# Fitting a nanobody to a spore coat protein U domain

Small polar side chains and exposed backbone offer a binder little to grip, so it must pair hydrogen bonds with close packing on the available nonpolar surface. That is the problem at this site on a spore coat protein U domain-containing protein from Chitinophagaceae, whose strands and loops are rich in serine, threonine and glycine. All structures and effects on binding here are computed predictions, not measurements.

Target sequence: MKKVLLAAFALIATYGIADANVMTVQNLTACTYTLSTSTGQILTAPPGLSTFTSTGSLHFVATKVVYNFGVFPETTLGVGLGSPYANTMGQTTPPCLVGTTYYTGSWSQASPTANATLVIF

Starting nanobody: QLQLVESGGGLVQAGGSMRLSCAASGSISGYALGWHRQAPGKQRELVAAIDGGSTLYDDSVKGRFTISRDNTKNTVYLQMNSLKVEDTAVYYCARGDPIIYLLWGYWGQGTQVTVSS

Modelled complex:
Amino acid sequence: MKKVLLAAFALIATYGIADANVMTVQNLTACTYTLSTSTGQILTAPPGLSTFTSTGSLHFVATKVVYNFGVFPETTLGVGLGSPYANTMGQTTPPCLVGTTYYTGSWSQASPTANATLVIF
Amino acid sequence: QLQLVESGGGLVQAGGSMRLSCAASGSISGYALGWHRQAPGKQRELVAAIDGGSTLYDDSVKGRFTISRDNTKNTVYLQMNSLKVEDTAVYYCARGDPIIYLLWGYWGQGTQVTVSS
């Protein structure tokens, strides 16, 4: 059973009061994705570079990367601190992918309150 | 697939109280649970979370809202007191992902809370 570390003892809650963090997204595919983040934000990552700032009391530490969000069939992966790599192999191929049947997410972050980088390829 | 169903939303006068419930179709024991809200024109953001014996609240609701859980009923609650017009939003229940640390893995469809002055 996986435990999510929250509340007054969690580093995220303490630093969330003081500072937001930034997630930089390098989308190297031709697809546009919906990011359903650890902060509860729903964000759009078109091809190329995007930057996002966390809102509320939580930081960006993880995200789902979803193609065709809310429309069956979705293609999705999850990445974040502690689980930095995932791909969509075996799922429905987004038609916007070129030369591959799946996309990959790579998450890089030094600590739960640091800025984060997501690469989608 | 785990299903989460929110209930208890509706129209309430400012200064009033309301209790939201979220029934899960499976176990919530050992997982973080959260209430998020999306106000008109804003991004969805955390209102309150509970994990084990620890709770976390957005600063705008501290002292007014209380999150609680009943693991035997697979239900999480949000007690909202001293409601303000600013609390008007769609409120969503979420459960933590079984694999990805600090990710919300499952979401309900939301329940509307409207606070009138």
């Amino acid at each position: 059973m996986k435990k999510v570390l929250l509340a007054a003892f969690a580093l995220i809650a303490t630093y969330g009061i003081a500072d937001a963090n930034v997630m930089t997204v390098q989308n190297l595919t031709a697809c546009t994705y919906t990011l359903s983040t650890s902060t509860g934000q729903i964000l759009t990552a078109p091809p190329g570079l995007s930057t996002f700032t966390s809102t509320g009391s939580l930081h960006f530490v993880a995200t789902k990367v979803v193609y065709n969000f809310g429309v069956f069939p979705e293609t999705t992966l999850g990445v974040g601190l502690g689980s930095p790599y995932a791909n969509t192999m075996g799922q429905t191929t987004p038609p916007c992918l070129v030369g591959t049947t799946y996309y990959t997410g790579s998450w890089s972050q030094a600590s739960p309150t640091a800025n984060a980088t997501l690469v989608i390829f | 697939q785990l299903q989460l169903v929110e209930s208890g939303g509706g129209l309430v006068q400012a200064g009033g109280s309301m209790r939201l419930s979220c029934a899960a179709s499976g176990s919530i024991s050992g997982y973080a649970l959260g209430w998020h809200r999306q106000a008109p024109g804003k991004q969805r953001e955390l209102v309150a979370a509970i994990d084990g014996g620890s709770t976390l609240y957005d600063d705008s609701v501290k002292g007014r809202f209380t999150i609680s859980r009943d693991n035997t009923k697979n239900t999480v609650y949000l007690q909202m007191n001293s409601l303000k017009v600013e609390d008007t939003a769609v409120y969503y229940c979420a459960r933590g992902d079984p694999i990805i640390y600090l990710l919300w893995g499952y979401w309900g469809q939301g329940t509307q809370v409207t606070v009138s002055s």

Numbering runs sequentially along each chain, without an antibody scheme, and residues belong to the binder unless assigned to the target. Each round modifies the best design so far, called the reference, and is compared with it.

At the start, framework residues Gln43 and Arg44 hydrogen-bond to target Gln41 and Gly40. In the third binding loop, CDR3, Leu103 lies along target Ala62, Thr63 and Lys64, while Trp104 hydrogen-bonds to the backbone of target Ser38.

## CDR1 and CDR3 near the target's N-terminus

Round 1 combines Tyr31→Val with Asp97→Tyr, and computed binding goes down sharply. In the reference, Tyr31 only grazes target Lys2, and Asp97 has no steady partner on the target. The variant cannot be placed reliably, so its contacts are unknown, and the two effects cannot be separated.

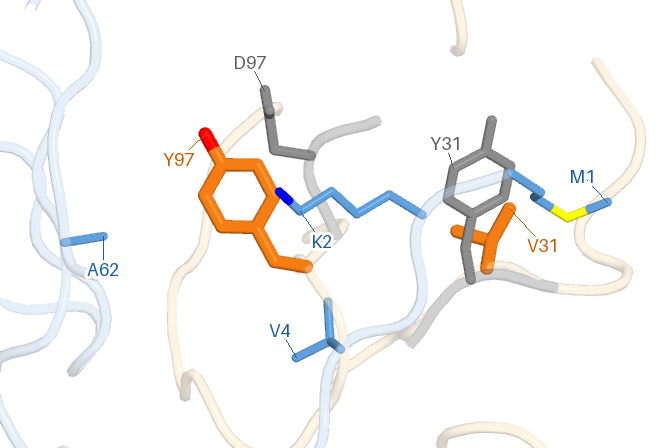
Tyr31→Val and Asp97→Tyr are overlaid on the reference pose, with old side chains gray, new ones orange, and target Met1, Lys2, Val4 and Ala62 blue. Throughout, dashed lines are the polar contacts of just the one model drawn; the text goes by what most predictions agree on, which may be fewer bonds.

Round 2 pairs Ile99→Asp with Tyr101→Ile, and predicted binding is greatly reduced. Ile99 has no lasting target contact, whereas Tyr101 rests against target Leu5. No dependable pose emerges for the variant; either the added negative charge or the lost aromatic ring could be responsible.

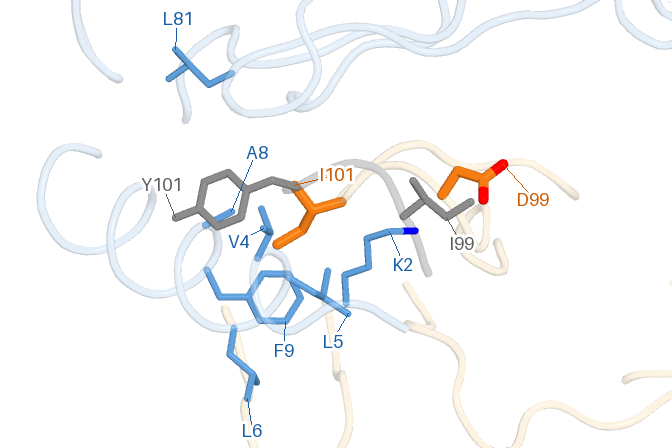
Ile99→Asp and Tyr101→Ile appear with target residues including Leu5, Ala8, Phe9 and Leu81.

In round 3, Tyr31→Ile and Ala32→Thr are together predicted to be very harmful. The original residues offer only Tyr31's light touch on target Lys2. Both replacements branch close to the backbone and might distort CDR1, but the variant's placement is too uncertain to tell.

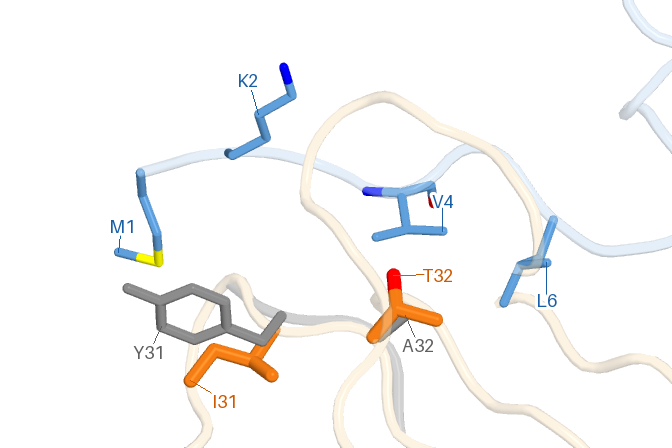
Tyr31→Ile and Ala32→Thr are laid onto the reference pose beside target Met1, Lys2, Val4 and Leu6.

With Ser29→Arg in round 4, predicted affinity decreases steeply. Ser29, in CDR1, makes no regular contact with the target, and the variant has no well-defined pose. The contacts do not explain why a long, positive side chain is so costly here.

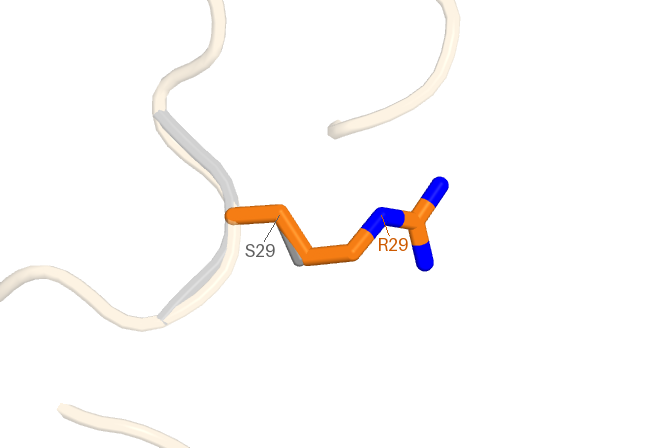
Ser29→Arg is overlaid on the reference pose, with no target residue close enough to draw.

Round 5 brings Tyr31→Trp and Leu102→Thr, a pair predicted to diminish binding severely. Leu102 normally nestles against target Ile12 and Val61. Shorter, polar threonine plausibly suits those hydrocarbon partners poorly, although the larger ring at position 31 may also matter, and no trustworthy pose settles the question.

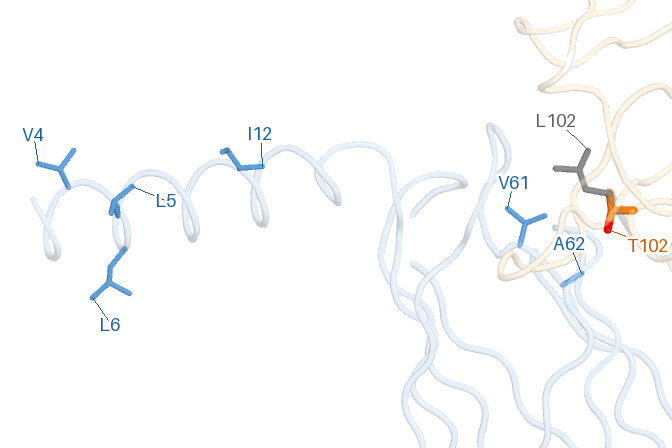
Leu102→Thr is shown with target residues including Ile12, Val61 and Ala62.

Round 6 makes Ile99→Lys, and predicted binding is improved. Where isoleucine has no steady contact, lysine just brushes target Ser83. So faint a contact explains little, though this CDR3 position may favor a flexible, positive side chain. Lys99 is carried forward in the new reference.

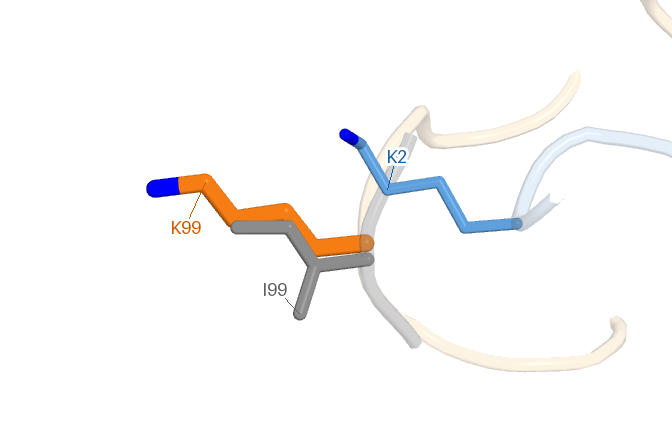
Ile99→Lys is shown with target Lys2.

## The middle of CDR3 and the CDR2 edge

Tyr101→Phe and Leu103→Asn come together in round 7, and computed binding goes far down. In the reference, Tyr101 now leans on target Ala8, and Leu103 on target Ala62 and Thr63. The variant lacks a reliable pose. A polar amide may pack poorly in place of leucine, but the missing tyrosine hydroxyl could contribute too.

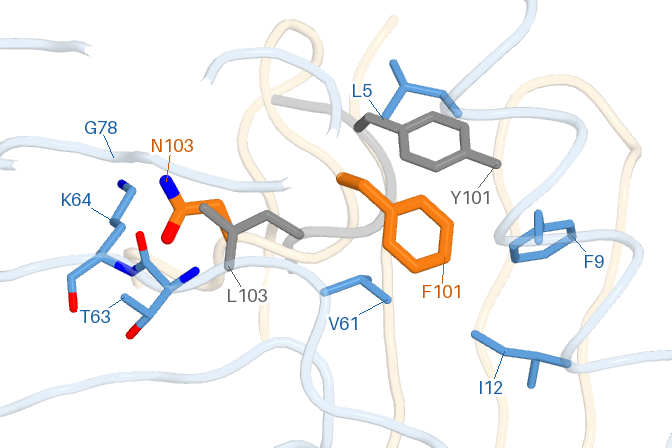
Tyr101→Phe and Leu103→Asn appear with target residues including Leu5, Phe9, Thr63 and Lys64.

Round 8 tests Tyr101→Gly alone, which is predicted to be strongly harmful. The ring that meets target Ala8 is gone, and the binder's position becomes uncertain. Glycine also loosens the backbone, so the cost may reflect loop shape as well as lost packing.

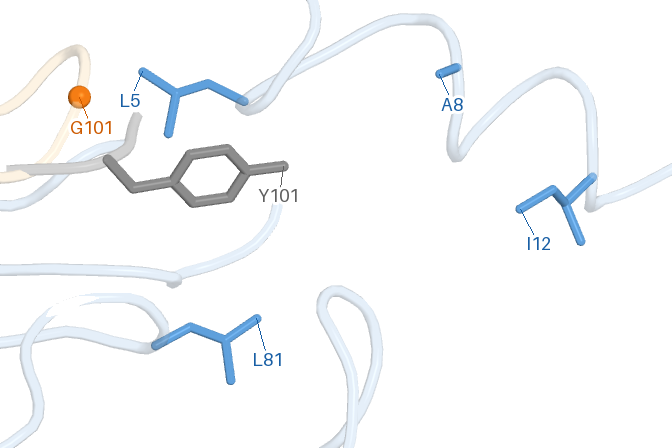
Tyr101→Gly is shown among target Leu5, Ala8, Ile12 and Leu81.

In round 9, Thr55→Met accompanies Leu103→Asn, and predicted affinity decreases greatly. Thr55, in CDR2, has no consistent target contact, while Leu103 covers target Ala62 and Thr63. Both variants carrying Asn103 lack a credible pose, which casts suspicion on the amide without isolating it.

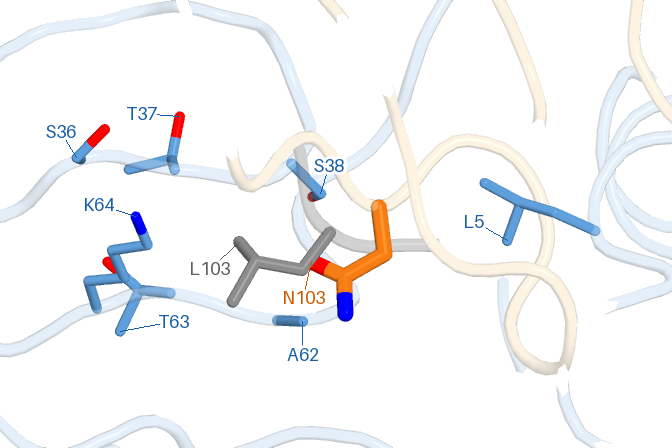
Leu103→Asn is laid onto the reference pose with target residues including Ser38, Ala62, Thr63 and Lys64.

Round 10 introduces Asp51→Ser in CDR2, and predicted binding is sharply reduced. Asp51 sits against target Leu6, and the serine variant cannot be positioned with confidence. Leucine offers no charge partner, so the aspartate may matter for its size or for supporting the binder's own loops.

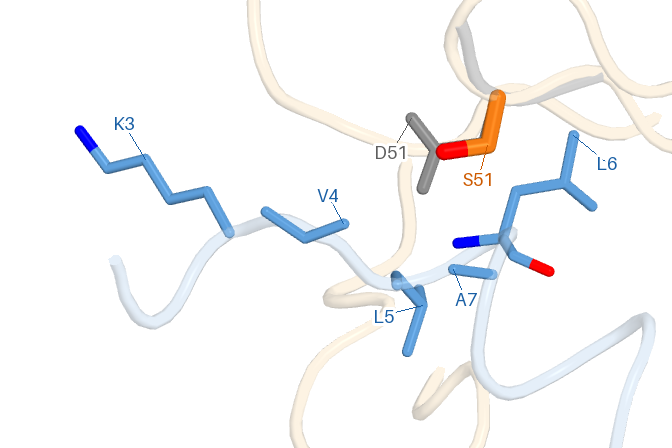
Asp51→Ser is overlaid on the reference pose beside target Lys3 through Ala7.

## CDR1 and the CDR3 contacts on the strands

Round 11 makes Leu33→Met in CDR1, which is predicted to boost binding greatly. Neither side chain has a steady target contact, but the pose shifts. Framework Leu46 gains packing and a backbone-to-backbone hydrogen bond with target Thr39, and Gln43 settles against target Thr55. Meanwhile Asp51, Leu56 and Tyr101 leave target Leu6, Ala13 and Ala8, respectively.

Unbranched methionine probably acts indirectly, adjusting the binder's internal packing so that its framework fits the target more closely. Met33 joins Lys99 in the reference.

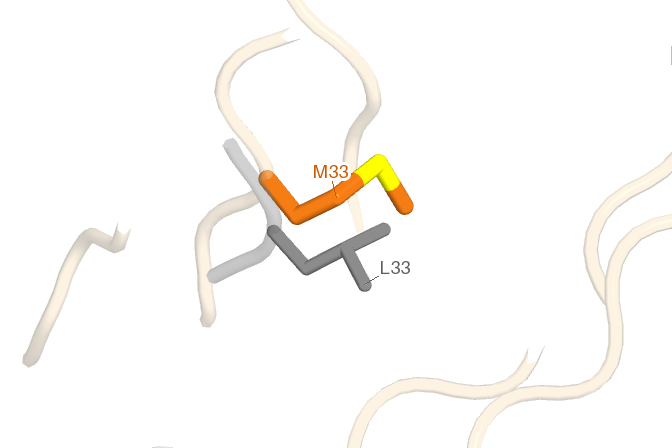
Leu33→Met is shown with no target residue near enough to draw.

With Leu103→Glu in round 12, computed binding goes down steeply. Leu103 now spans target Ala62, Thr63, Lys64 and Gly78, whereas the variant has no dependable placement. A nearby lysine does not guarantee a salt bridge, and stripping water from a carboxylate is expensive. A need for nonpolar packing would fit both this result and the asparagine variants.

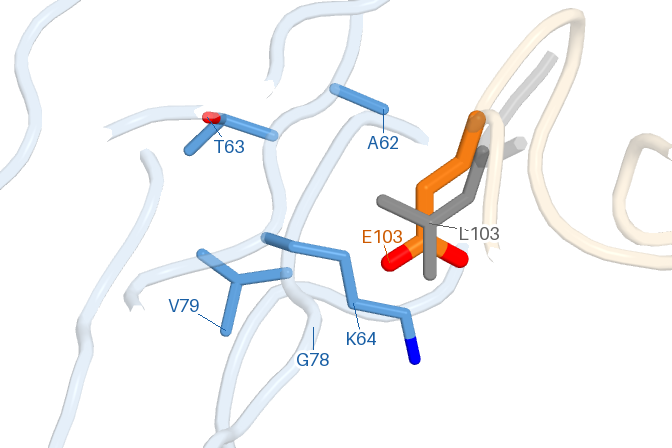
Leu103→Glu appears with target Ala62, Thr63, Lys64, Gly78 and Val79.

Round 13 tries Tyr31→Glu, and predicted affinity decreases by a wide margin. Tyr31 has no steady target contact in this reference, and the variant's pose is unresolved, so contacts give no explanation. A role for tyrosine in shaping CDR1 would fit this and the earlier paired substitutions.

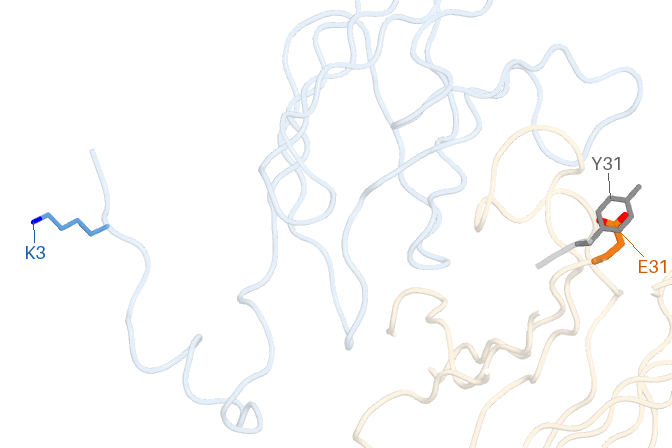
Tyr31→Glu is shown with target Lys3.

In round 14, Ile100→Leu is predicted to diminish binding drastically. Ile100 fits against target Gly78, Val79 and Ser83, while the variant yields no convincing pose. These side chains are isomers with different branch points, so shape appears to matter beyond hydrophobicity.

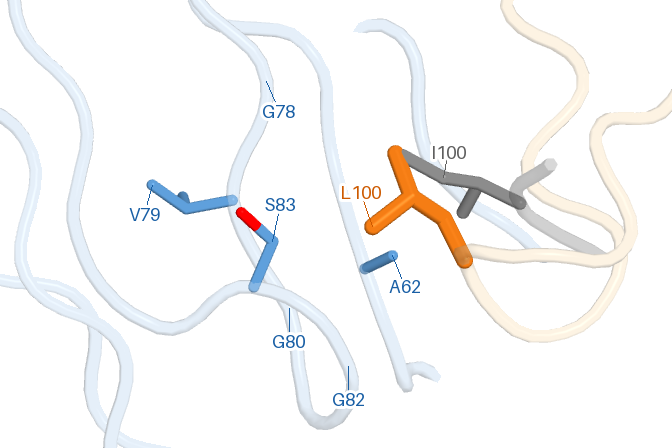
Ile100→Leu appears with target residues including Gly78, Val79 and Ser83.

## The flanks of CDR3

Round 15 combines Pro98→Glu with Gly105→Gln, and predicted affinity increases. Position 98 has no steady target contact before or after, and position 105 only skims target Lys64 in either form. Altered loop flexibility or a more polar surface might help, but the contacts reveal no cause, and neither substitution can take sole credit. Both enter the reference.

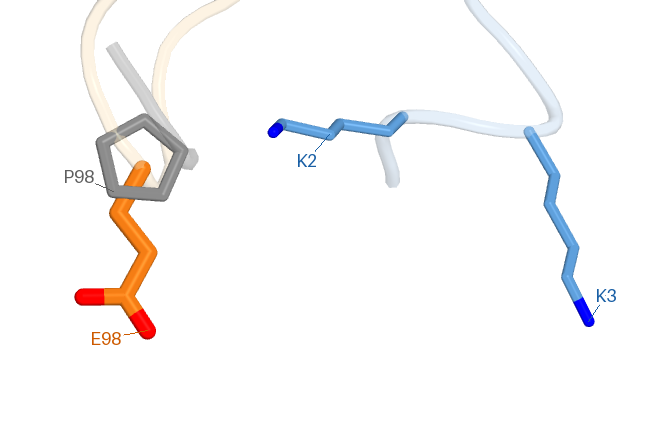
Pro98→Glu is shown with target Lys2 and Lys3.

Round 16 makes Asp97→Gly, and predicted binding is greatly reduced. Neither residue engages the target consistently, and the loss comes despite a new hydrogen bond from the Trp104 backbone to target Lys64. Asp97 may help organize CDR3, an inference that also fits the tyrosine variant of round 1.

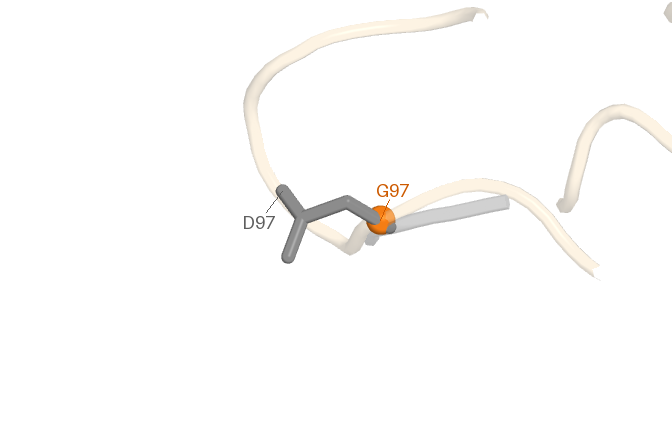
Asp97→Gly is shown without target residues, none being close enough to draw.

## Position 101 and the target's nonpolar N-terminal stretch

With Tyr101→Leu in round 17, computed binding goes down. Tyr101 by now only brushes target Val61 and Ala62, whereas leucine presses against target Leu5, Ala8 and Phe9. Ala49, Asp51 and Ser54 also gain contact with target Phe9. Extra packing on this stretch apparently does not make up for whatever tyrosine provides.

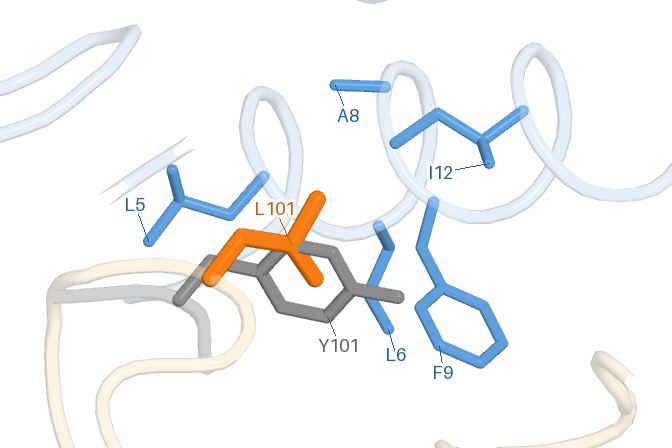
Tyr101→Leu appears with target Leu5, Leu6, Ala8, Phe9 and Ile12.

Round 18 pairs Ser54→Ile with Tyr101→Ala, and the combination is predicted to be harmful. In CDR2, Ile54 reaches target Ala7, where serine has no steady contact. Ala101 grazes target Lys3 and Val4 instead of target Val61 and Ala62, and Ile100 loses its packing on target Gly78. Tyrosine may help seat CDR3, though this pair cannot establish that.

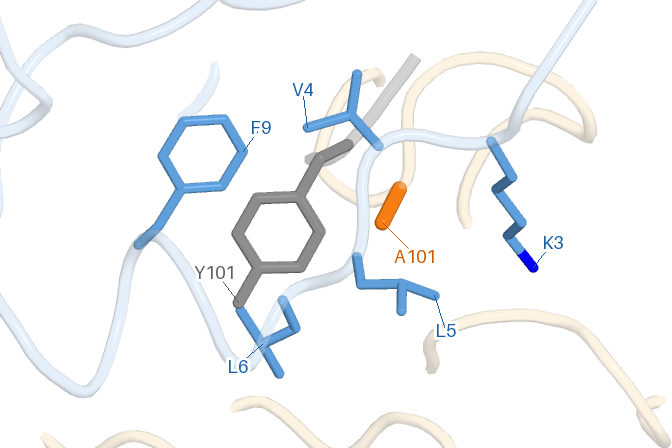
Tyr101→Ala is shown with target Lys3, Val4, Leu5, Leu6 and Phe9.

## The whole interface

The best design comes from round 15 and carries Leu33→Met, Pro98→Glu, Ile99→Lys and Gly105→Gln. Its predicted binding is far better than that of the start, and its interface is modelled with confidence.

Final sequence: QLQLVESGGGLVQAGGSMRLSCAASGSISGYAMGWHRQAPGKQRELVAAIDGGSTLYDDSVKGRFTISRDNTKNTVYLQMNSLKVEDTAVYYCARGDEKIYLLWQYWGQGTQVTVSS

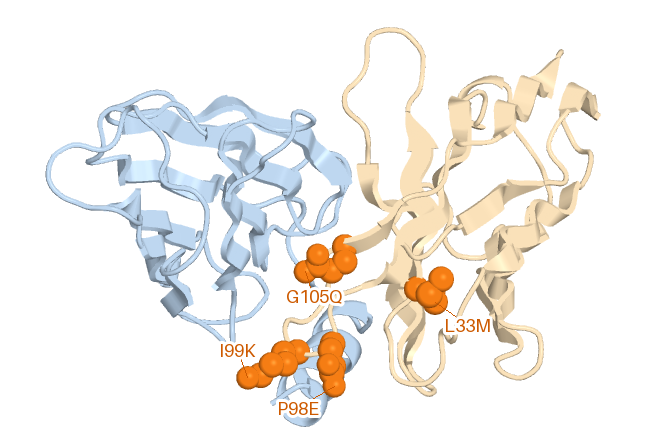
The final complex shows the target in pale blue and the binder in pale orange, with side chains that differ from the start as orange spheres.

The predictions favor an interface shared between CDR3 and a largely polar patch of framework and CDR2. Gln43 hydrogen-bonds to target Gln41, Arg44 to the backbone of target Gly40, and the Leu46 backbone to that of target Thr39. Asp58 and the Asp59 backbone hydrogen-bond to target Ser57, while Leu46 and Leu56 cover target Leu58. These positions are untested by substitution, as is the possible repulsion between Asp59 and target Asp19.

In CDR3, the predictions favor closely fitted nonpolar side chains: isoleucine at 100 against target Gly78 and Val79, leucine at 103 across target Ala62 to Lys64, and, less certainly, leucine at 102 against target Ser38 and Val61. Trp104, never varied, packs and hydrogen-bonds at target Ser38.

Behind these contacts, the predictions favor Met33, Lys99 and the Glu98 and Gln105 pair, with Ser29, Tyr31, Asp51, Asp97 and Tyr101 retained. They argue against polar side chains at 103, altered branching at 100, giving up Tyr101 for packing on the target's N-terminal stretch, and assuming that a residue without target contacts is free to change.